Reshaping a nanobody against a MoaD/ThiS family protein

A phenylalanine extends its aromatic ring from a loop of the target, a bacterial MoaD/ThiS family protein, with an arginine and an asparagine close by. All structures and binding outcomes here are computer predictions, not measurements.

Target sequence: MVKIKLYGRAKELVGKEELNLKIEGQITLEELTKRIAKDWGKISSREAQTILINGRNCIFMEGLQTQIKDSDLVEILPIISGG

Starting nanobody: QVQLVESGGRLVQTGGSLRLSCAASGDTFNILEVGWFRQAPGKEREFVAAIEWADGRIYYADSVAGRFTISRDNAKNTVALQMNSLKPEDTAIYYCAADVRIAEHVYLVYWGQGTQVTVSS

Backbone model:
Amino acid sequence: MVKIKLYGRAKELVGKEELNLKIEGQITLEELTKRIAKDWGKISSREAQTILINGRNCIFMEGLQTQIKDSDLVEILPIISGG
Amino acid sequence: QVQLVESGGRLVQTGGSLRLSCAASGDTFNILEVGWFRQAPGKEREFVAAIEWADGRIYYADSVAGRFTISRDNAKNTVALQMNSLKPEDTAIYYCAADVRIAEHVYLVYWGQGTQVTVSS
């Protein structure tokens, strides 16, 4: 199971602070985000969305194309706007 | 709160070597990871290499593995990228970036201004 922790806007839109998602093999982070929110565009429409994979910021990997495996921890952090 | 300054970019020939440096200053206590990224004209910025601040764990993009080496200076707050066996496709602006925890569950990525690397045929 992929454990997903949600903070800020993502938590408000999904209505939960933690989800567990069963996956087989690997999926991209982009696909994962689409599965957790029907309207992911509202969550990701902000300029600076930080997503951690096992404690590391995904931009230091393949960004939204980063492969997510079973037992990974994904943290979707509050959107930081320029003010 | 964190400033990053890259240096060392210049023109080199194919097969040559070049060493880039990134100096971090300001509130460096909460740096988690420092990495190098590059952007060629007309392309999206891509990850090159990174080093975790606490553990020293290192990551490379497949395209540079075996040719590039990231290291952290023991004098700290400086990260280097040694680039060997350079190819024309390594031509890009190289950026240093730091992932910094600024509060509980709040992280910012700070970027340097970039340094141009040009590899001629």

Residues are numbered sequentially along each chain, without an antibody numbering scheme. At the start, the nanobody's Glu33, Phe37, Phe47 and Asp99 surround the target's Phe60, while the nanobody's CDR3 loop reaches across to the target's strands. Each variant mutates the current lead, initially this starting nanobody, and replaces it only if predicted to bind better.

1. Is predicted binding increased, decreased or unchanged by E33Q with Y107R? Increased. In CDR1, Gln33 trades a salt bridge with the target's Arg56 for a hydrogen bond. In CDR3, Arg107 gives up tyrosine's contacts with the target's Thr50 and Leu77, keeps Leu52 and hydrogen-bonds to the backbone of Gly55. That new bond may explain the gain, though neither mutation is tested alone. Both carry forward.

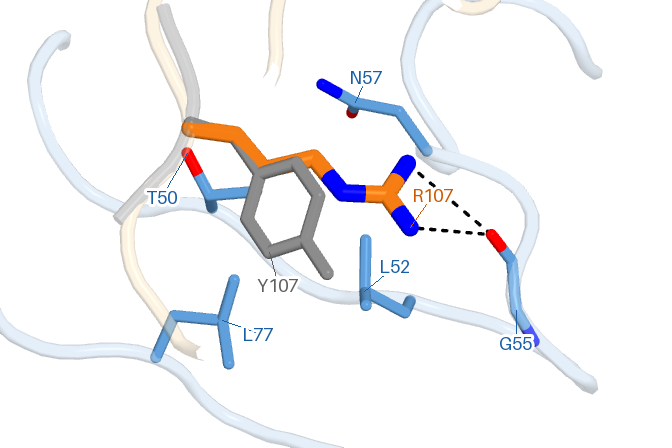
Y107R is shown with the old side chain in gray, the new one in orange and target residues, including Leu52 and Gly55, in blue. These views use one predicted model apiece and draw its polar contacts as dashes; the text follows the consensus of the predictions, so the two can differ.

2. What consequence do Y59R and D99N have for predicted binding? It becomes much weaker. The nanobody's Tyr59, in CDR2, lay against the target's Arg56. Arginine there forms a salt bridge with the target's Glu62 but brings like charges together at Arg56. In CDR3, Asn99 loses aspartate's hydrogen bond to the target's Asn57, and Arg107 lets go of the target's Gly55. Repulsion and lost bonds probably outweigh the new bridge.

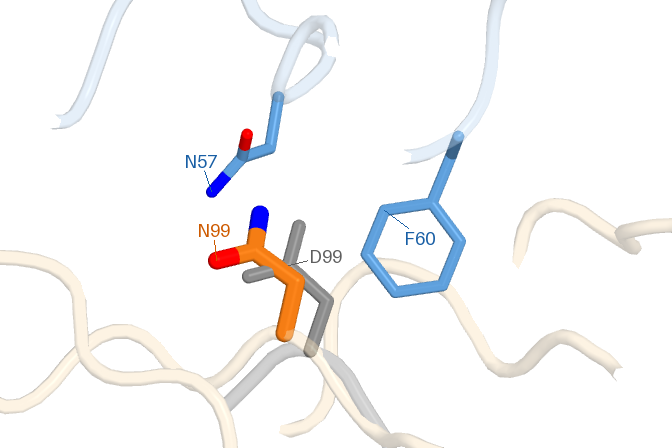
D99N is shown beside the target's Asn57 and Phe60.

3. How is the Y59D, R107K variant predicted to bind compared with the current lead? Far more weakly. No reliable bound arrangement emerges, so the new contacts are unknown. Aspartate removes the ring that rested on the target's Arg56, and lysine replaces the forked, hydrogen-bonding tip that reached the target's Gly55. Either could be responsible.

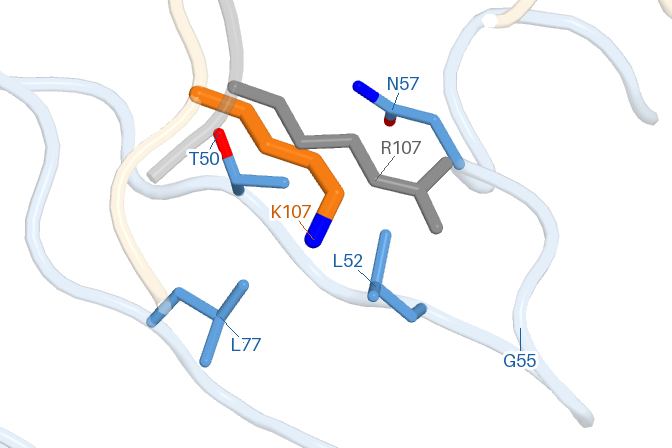
R107K is shown near the target's Leu52 and Gly55.

4. Do Q33E and D99E raise, lower or preserve predicted binding? They raise it. Glu33 restores the salt bridge to the target's Arg56, while the longer Glu99 keeps the hydrogen bond to Asn57 and the contact with Phe60. The nanobody's Ala50 and Glu52 also settle against the target's Phe60 and Arg56, respectively. The restored charge pair is a plausible cause, and this variant becomes the current lead.

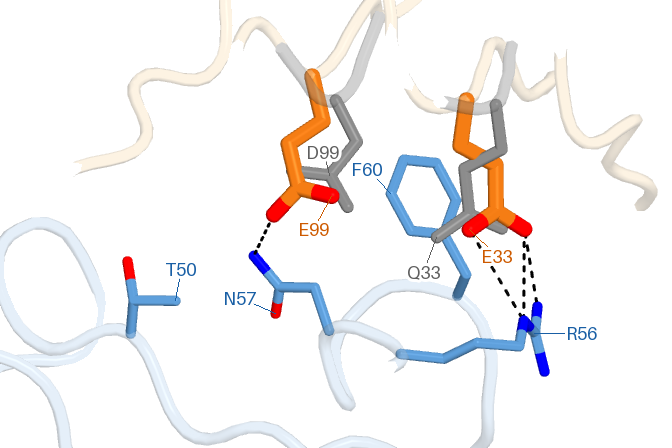
D99E and Q33E are shown with the target's Arg56, Asn57 and Phe60.

5. What do G35T and L108G do to predicted binding? It becomes much weaker. In CDR1, Thr35 presses on the target's Phe60, which glycine only grazed, and the nanobody's Phe37, Phe47 and Ala50 lose contacts with the target's Ile59 or Phe60. In CDR3, Gly108 only skims the target, as leucine did, although Arg107 gains a backbone hydrogen bond with the target's Pro78. Threonine may be crowding the ring out of its seat.

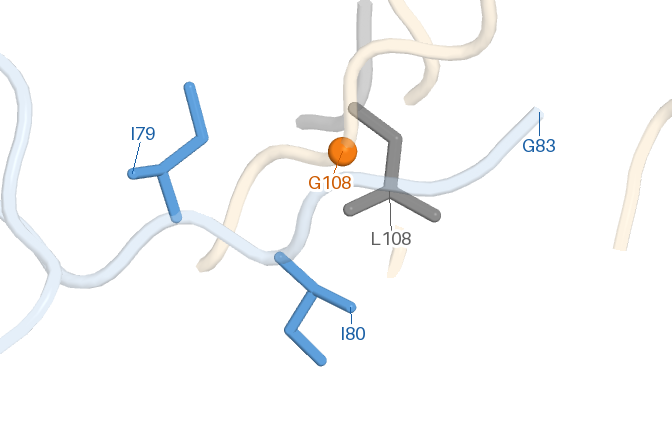
L108G is shown near the target's Ile79 and Ile80.

6. How does the H105F, V106Y variant compare with the current lead in predicted binding? It binds about equally. Phe105 keeps histidine's contact with the target's Tyr7, Tyr106 keeps valine's with Ile80, and both now touch the target's Pro78. This part of CDR3 seems to have room for large rings without profiting from them. Neither mutation is kept.

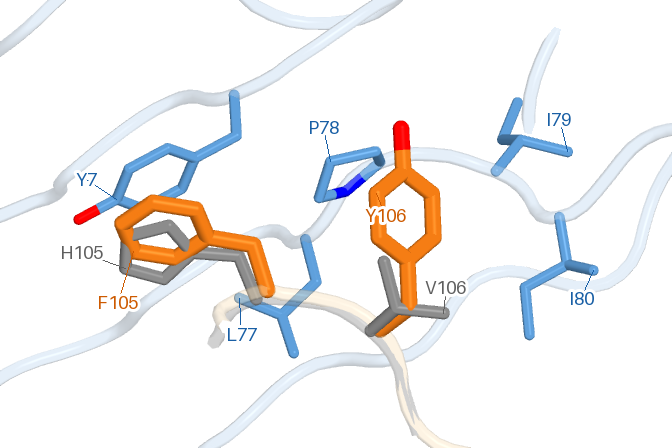
H105F and V106Y are shown with the target's Tyr7, Pro78 and Ile80.

7. Does predicted binding rise, fall or hold with R107G and Y110G? It falls sharply, and the nanobody cannot be placed with any certainty. Gly107 lacks the side chain that, in the current lead, lies along the target's Leu52 and Leu77 and bonds to Gly55. The nanobody's Tyr110 has no consistent target contact but may support CDR3, which two glycines could leave too flexible.

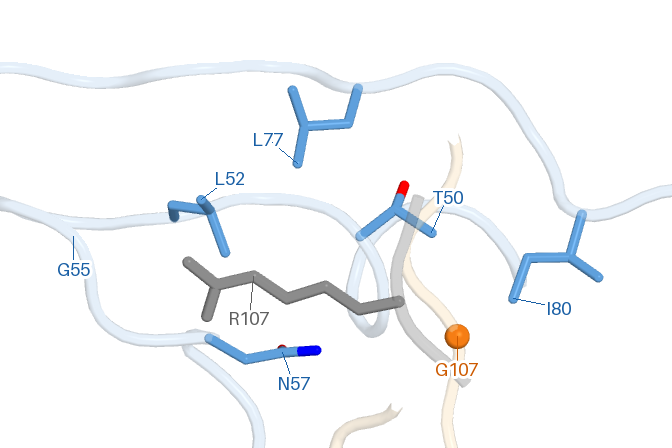
R107G is shown near the target's Leu52, Gly55 and Leu77.

8. What follows for predicted binding from Y59K and A97G? It becomes weaker. The nanobody's Lys59 gives up tyrosine's contact with the target's Arg56 for a salt bridge with Glu62, and Arg107 again loses its bond to the target's Gly55. At the base of CDR3, Gly97 only brushes the target's Phe60, as alanine did. The echo of Y59R suggests that reaching for Glu62 disturbs the fit elsewhere.

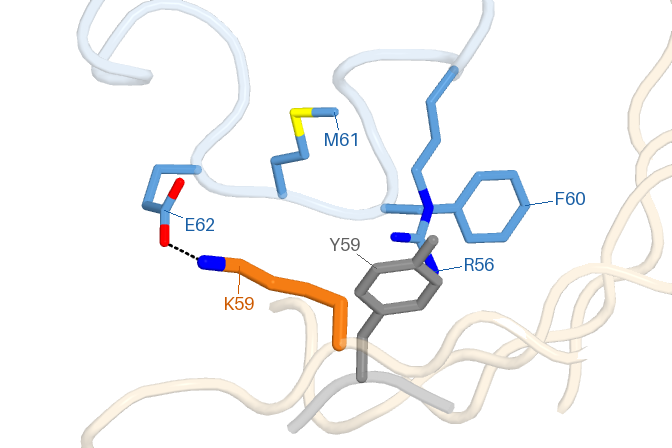
Y59K is shown with the target's Arg56 and Glu62.

9. How is the V106S, V109L variant expected to bind relative to the current lead? Much the same. Ser106 still meets the target's Ile80, and Leu109 rests on the target's Ile59 as valine did. Having accepted both tyrosine and serine, CDR3 position 106 appears undemanding. The current lead stays.

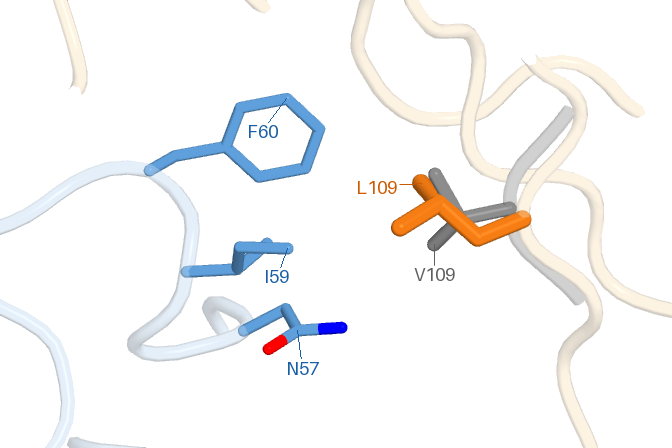
V109L is shown beside the target's Ile59 and Phe60.

10. Is predicted binding increased, decreased or unchanged by R107N with L108V? Essentially unchanged. Asn107 keeps only Leu77 among arginine's target partners, but Val108 sits more closely on the target's Ile80 than leucine did, and the nanobody's Val109 and Trp111 reach the target's Gln49. These gains may offset the losses, so arginine is not indispensable in every setting. Neither mutation carries forward.

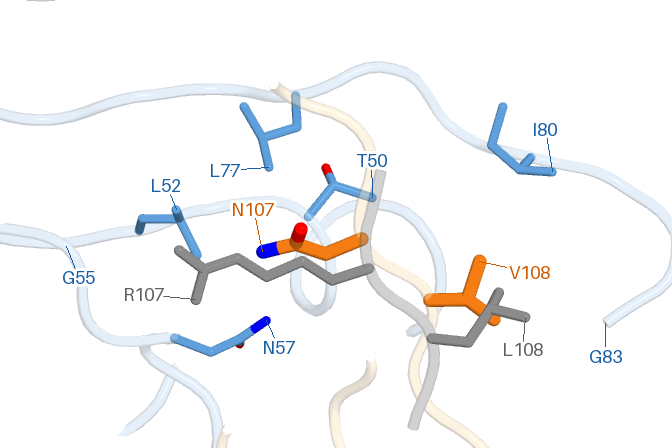
R107N and L108V are shown with the target's Leu52, Leu77 and Ile80.

11. What consequence do R107S and Y110H have for predicted binding? It becomes much weaker, with no dependable model of the complex. Serine is probably too short to span the target's Leu52, Leu77 and Gly55. Yet the short Asn107 was tolerated, so losing the nanobody's Tyr110, shared with the Y110G variant, is also a suspect.

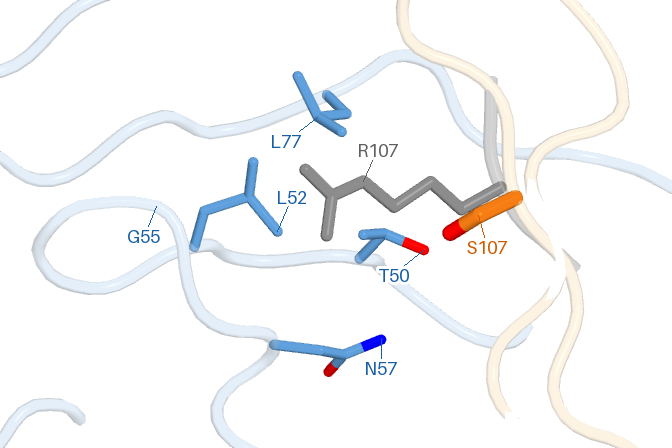
R107S is shown near the target's Leu52, Gly55 and Leu77.

12. How is the E33L, R107K variant predicted to bind compared with the current lead? Far more weakly, and its position on the target is uncertain. Leu33 can offer the target's Arg56 neither glutamate's salt bridge nor glutamine's hydrogen bond. Lys107 keeps arginine's charge but not its shape, and both variants carrying it fare badly, so the cause cannot be assigned.

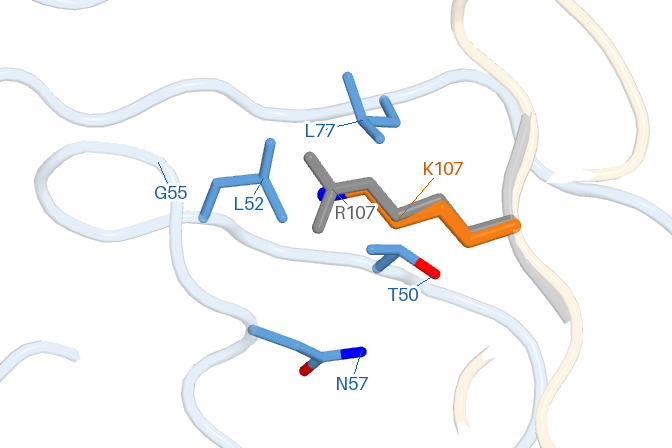
R107K is shown near the target's Leu52 and Gly55, with the variant overlaid on the earlier design's pose.

13. Do E99D and L108Q raise, lower or preserve predicted binding? They leave it about level. Asp99 bonds to the target's Asn57 and touches Phe60 just as glutamate does, and Gln108, like leucine, hardly reaches the target's Ile80. Either acid seems to serve at 99, which hints that Glu33 drove the gain in variant 4. The current lead stands.

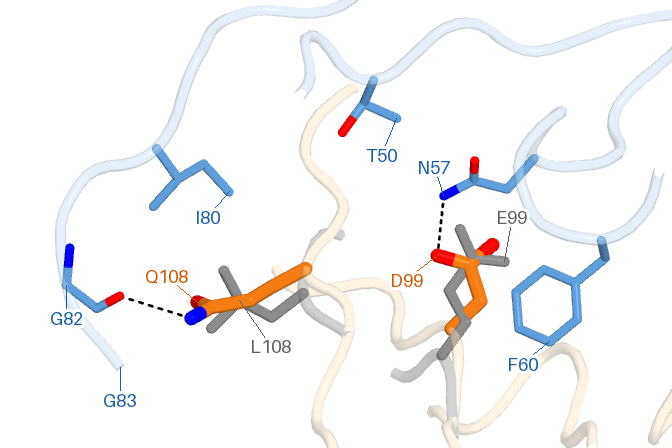
E99D and L108Q are shown with the target's Asn57, Phe60 and Ile80.

14. What do G35S and E52L do to predicted binding? It becomes much weaker, and no credible complex emerges. Ser35 adds a side chain beside the target's Phe60, as threonine did, and may crowd it too. In CDR2, leucine replaces the nanobody's Glu52, removing a negative charge next to the target's Arg56. Both could contribute.

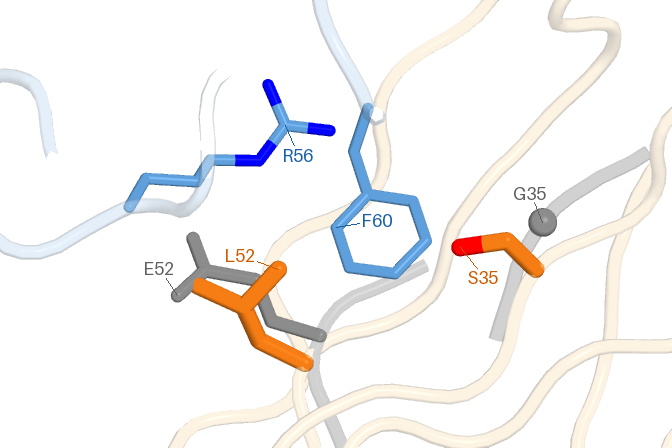
G35S and E52L are shown with the target's Arg56 and Phe60.

15. How does the A97V, V106F variant compare with the current lead in predicted binding? It binds far more weakly. Val97 makes fuller contact with the target's Phe60 than alanine, and Phe106 adds the target's Pro78 to Ile80, so the contacts do not explain the drop. Since the similar Tyr106 was tolerated, valine's branching close to the backbone may fit poorly at 97.

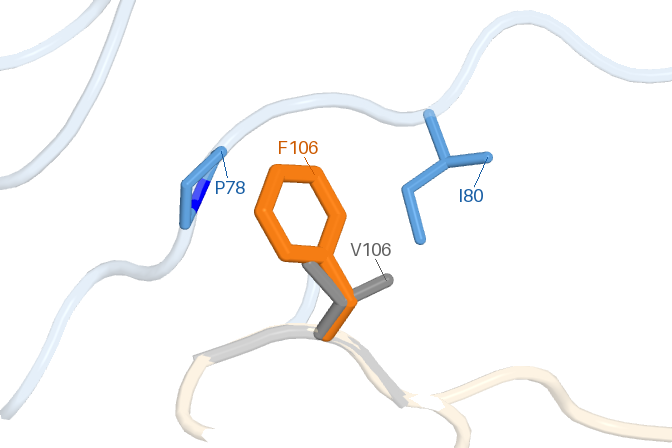
V106F is shown beside the target's Pro78 and Ile80.

16. Does predicted binding rise, fall or hold with E99Q and L108W? It falls sharply, leaving no trustworthy placement. Gln99 removes the charge from the group that bonded to the target's Asn57, recalling the poor result with Asn99. Trp108 may also be too bulky for the space beside the target's Ile80.

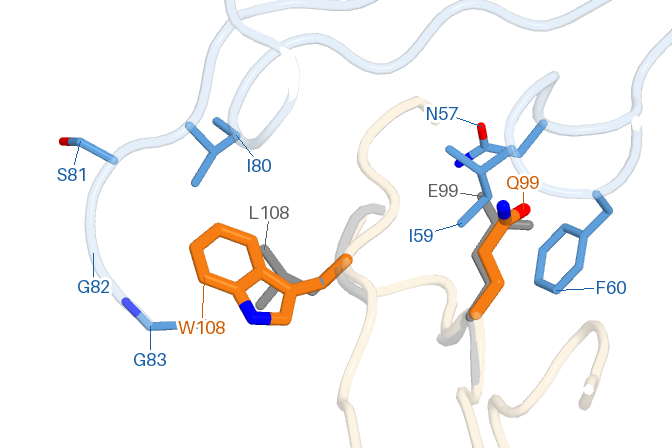
L108W and E99Q are shown near the target's Asn57, Phe60 and Ile80, with the variant overlaid on the earlier design's pose.

17. What follows for predicted binding from R107Y and Y110K? It becomes much weaker, even though the nanobody's Glu52 gains a salt bridge with the target's Arg56. Tyr107 still covers the target's Leu52 and Leu77 but loses the bond to Gly55, consistent with arginine having helped in variant 1. Lys110, like tyrosine, finds no regular partner. Every replacement of Tyr110 fares badly, though always alongside a mutation at 107.

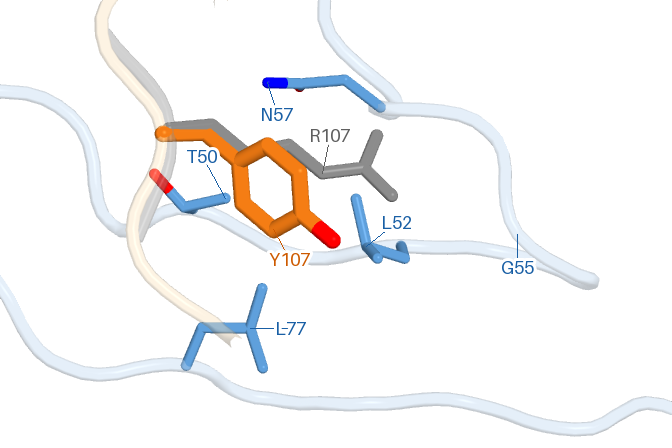
R107Y is shown with the target's Leu52, Gly55 and Leu77.

18. How is the A97M, L108A variant predicted to bind compared with the current lead? More tightly. Met97 reaches the target's Ile59 and Phe60, where alanine only grazed the ring; its flexible, unbranched chain may fit where valine's could not. The small Ala108 nestles against the target's Ile80, and Arg107 gains a backbone hydrogen bond with the target's Pro78, as it did with Gly108. Less bulk at 108 may let the backbones approach, though the credit cannot be divided. Both mutations are kept.

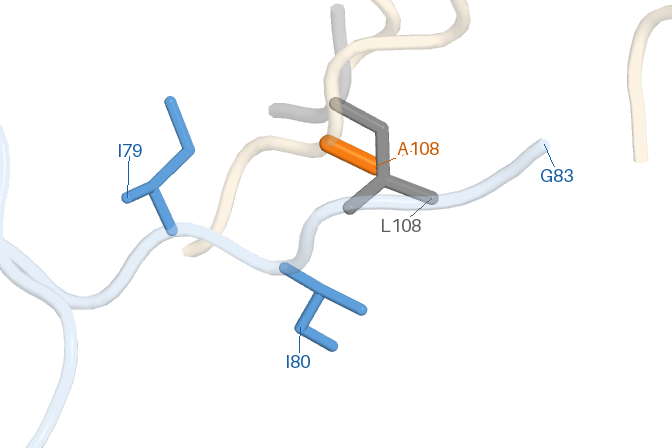
L108A is shown beside the target's Ile79 and Ile80.

This last variant is the best overall. It differs from the start by A97M, D99E, Y107R and L108A, and it is predicted to bind far better, with a confidently modelled interface.

Final nanobody: QVQLVESGGRLVQTGGSLRLSCAASGDTFNILEVGWFRQAPGKEREFVAAIEWADGRIYYADSVAGRFTISRDNAKNTVALQMNSLKPEDTAIYYCMAEVRIAEHVRAVYWGQGTQVTVSS

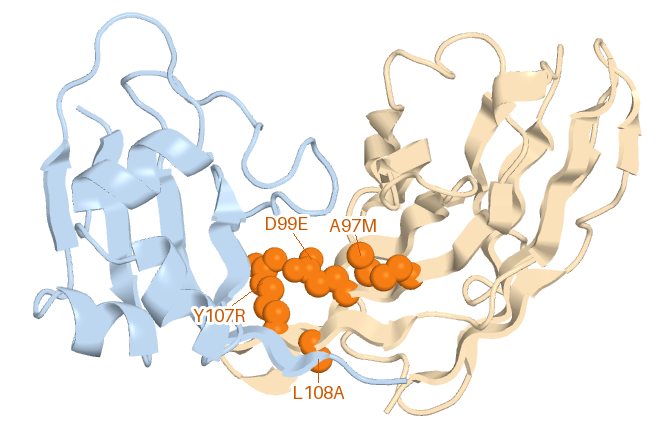
The final complex shows the target in pale blue, the nanobody in pale orange and the side chains that differ from the start as orange spheres.

What does this target want from a binder? Around its Ile59 and Phe60, the predictions favor a nonpolar cradle made from the nanobody's Phe37, Phe47, Ala50 and Met97, with Gly35 leaving room. For the target's Arg56, they favor glutamate at nanobody position 33 and tyrosine at 59, and for the target's Asn57, either acid at 99.

Along the target's strands, they favor a CDR3 that lies close. The nanobody's Arg107 covers the target's Leu52 and Leu77 and bonds to Gly55, a small residue sits at 108, and the backbone at 107 and 109 hydrogen-bonds to the target's Pro78, Ile80 and Gly82. The nanobody's Tyr110, which ends up against that Gly82, seems worth keeping, while positions 105 and 106 appear permissive.

The predictions disfavor nanobodies with a side chain at 35, a charge at 59, leucine at 33 or 52, valine at 97, an amide at 99, lysine at 107 or tryptophan at 108. Because the mutations come in pairs, each of these warnings remains an inference.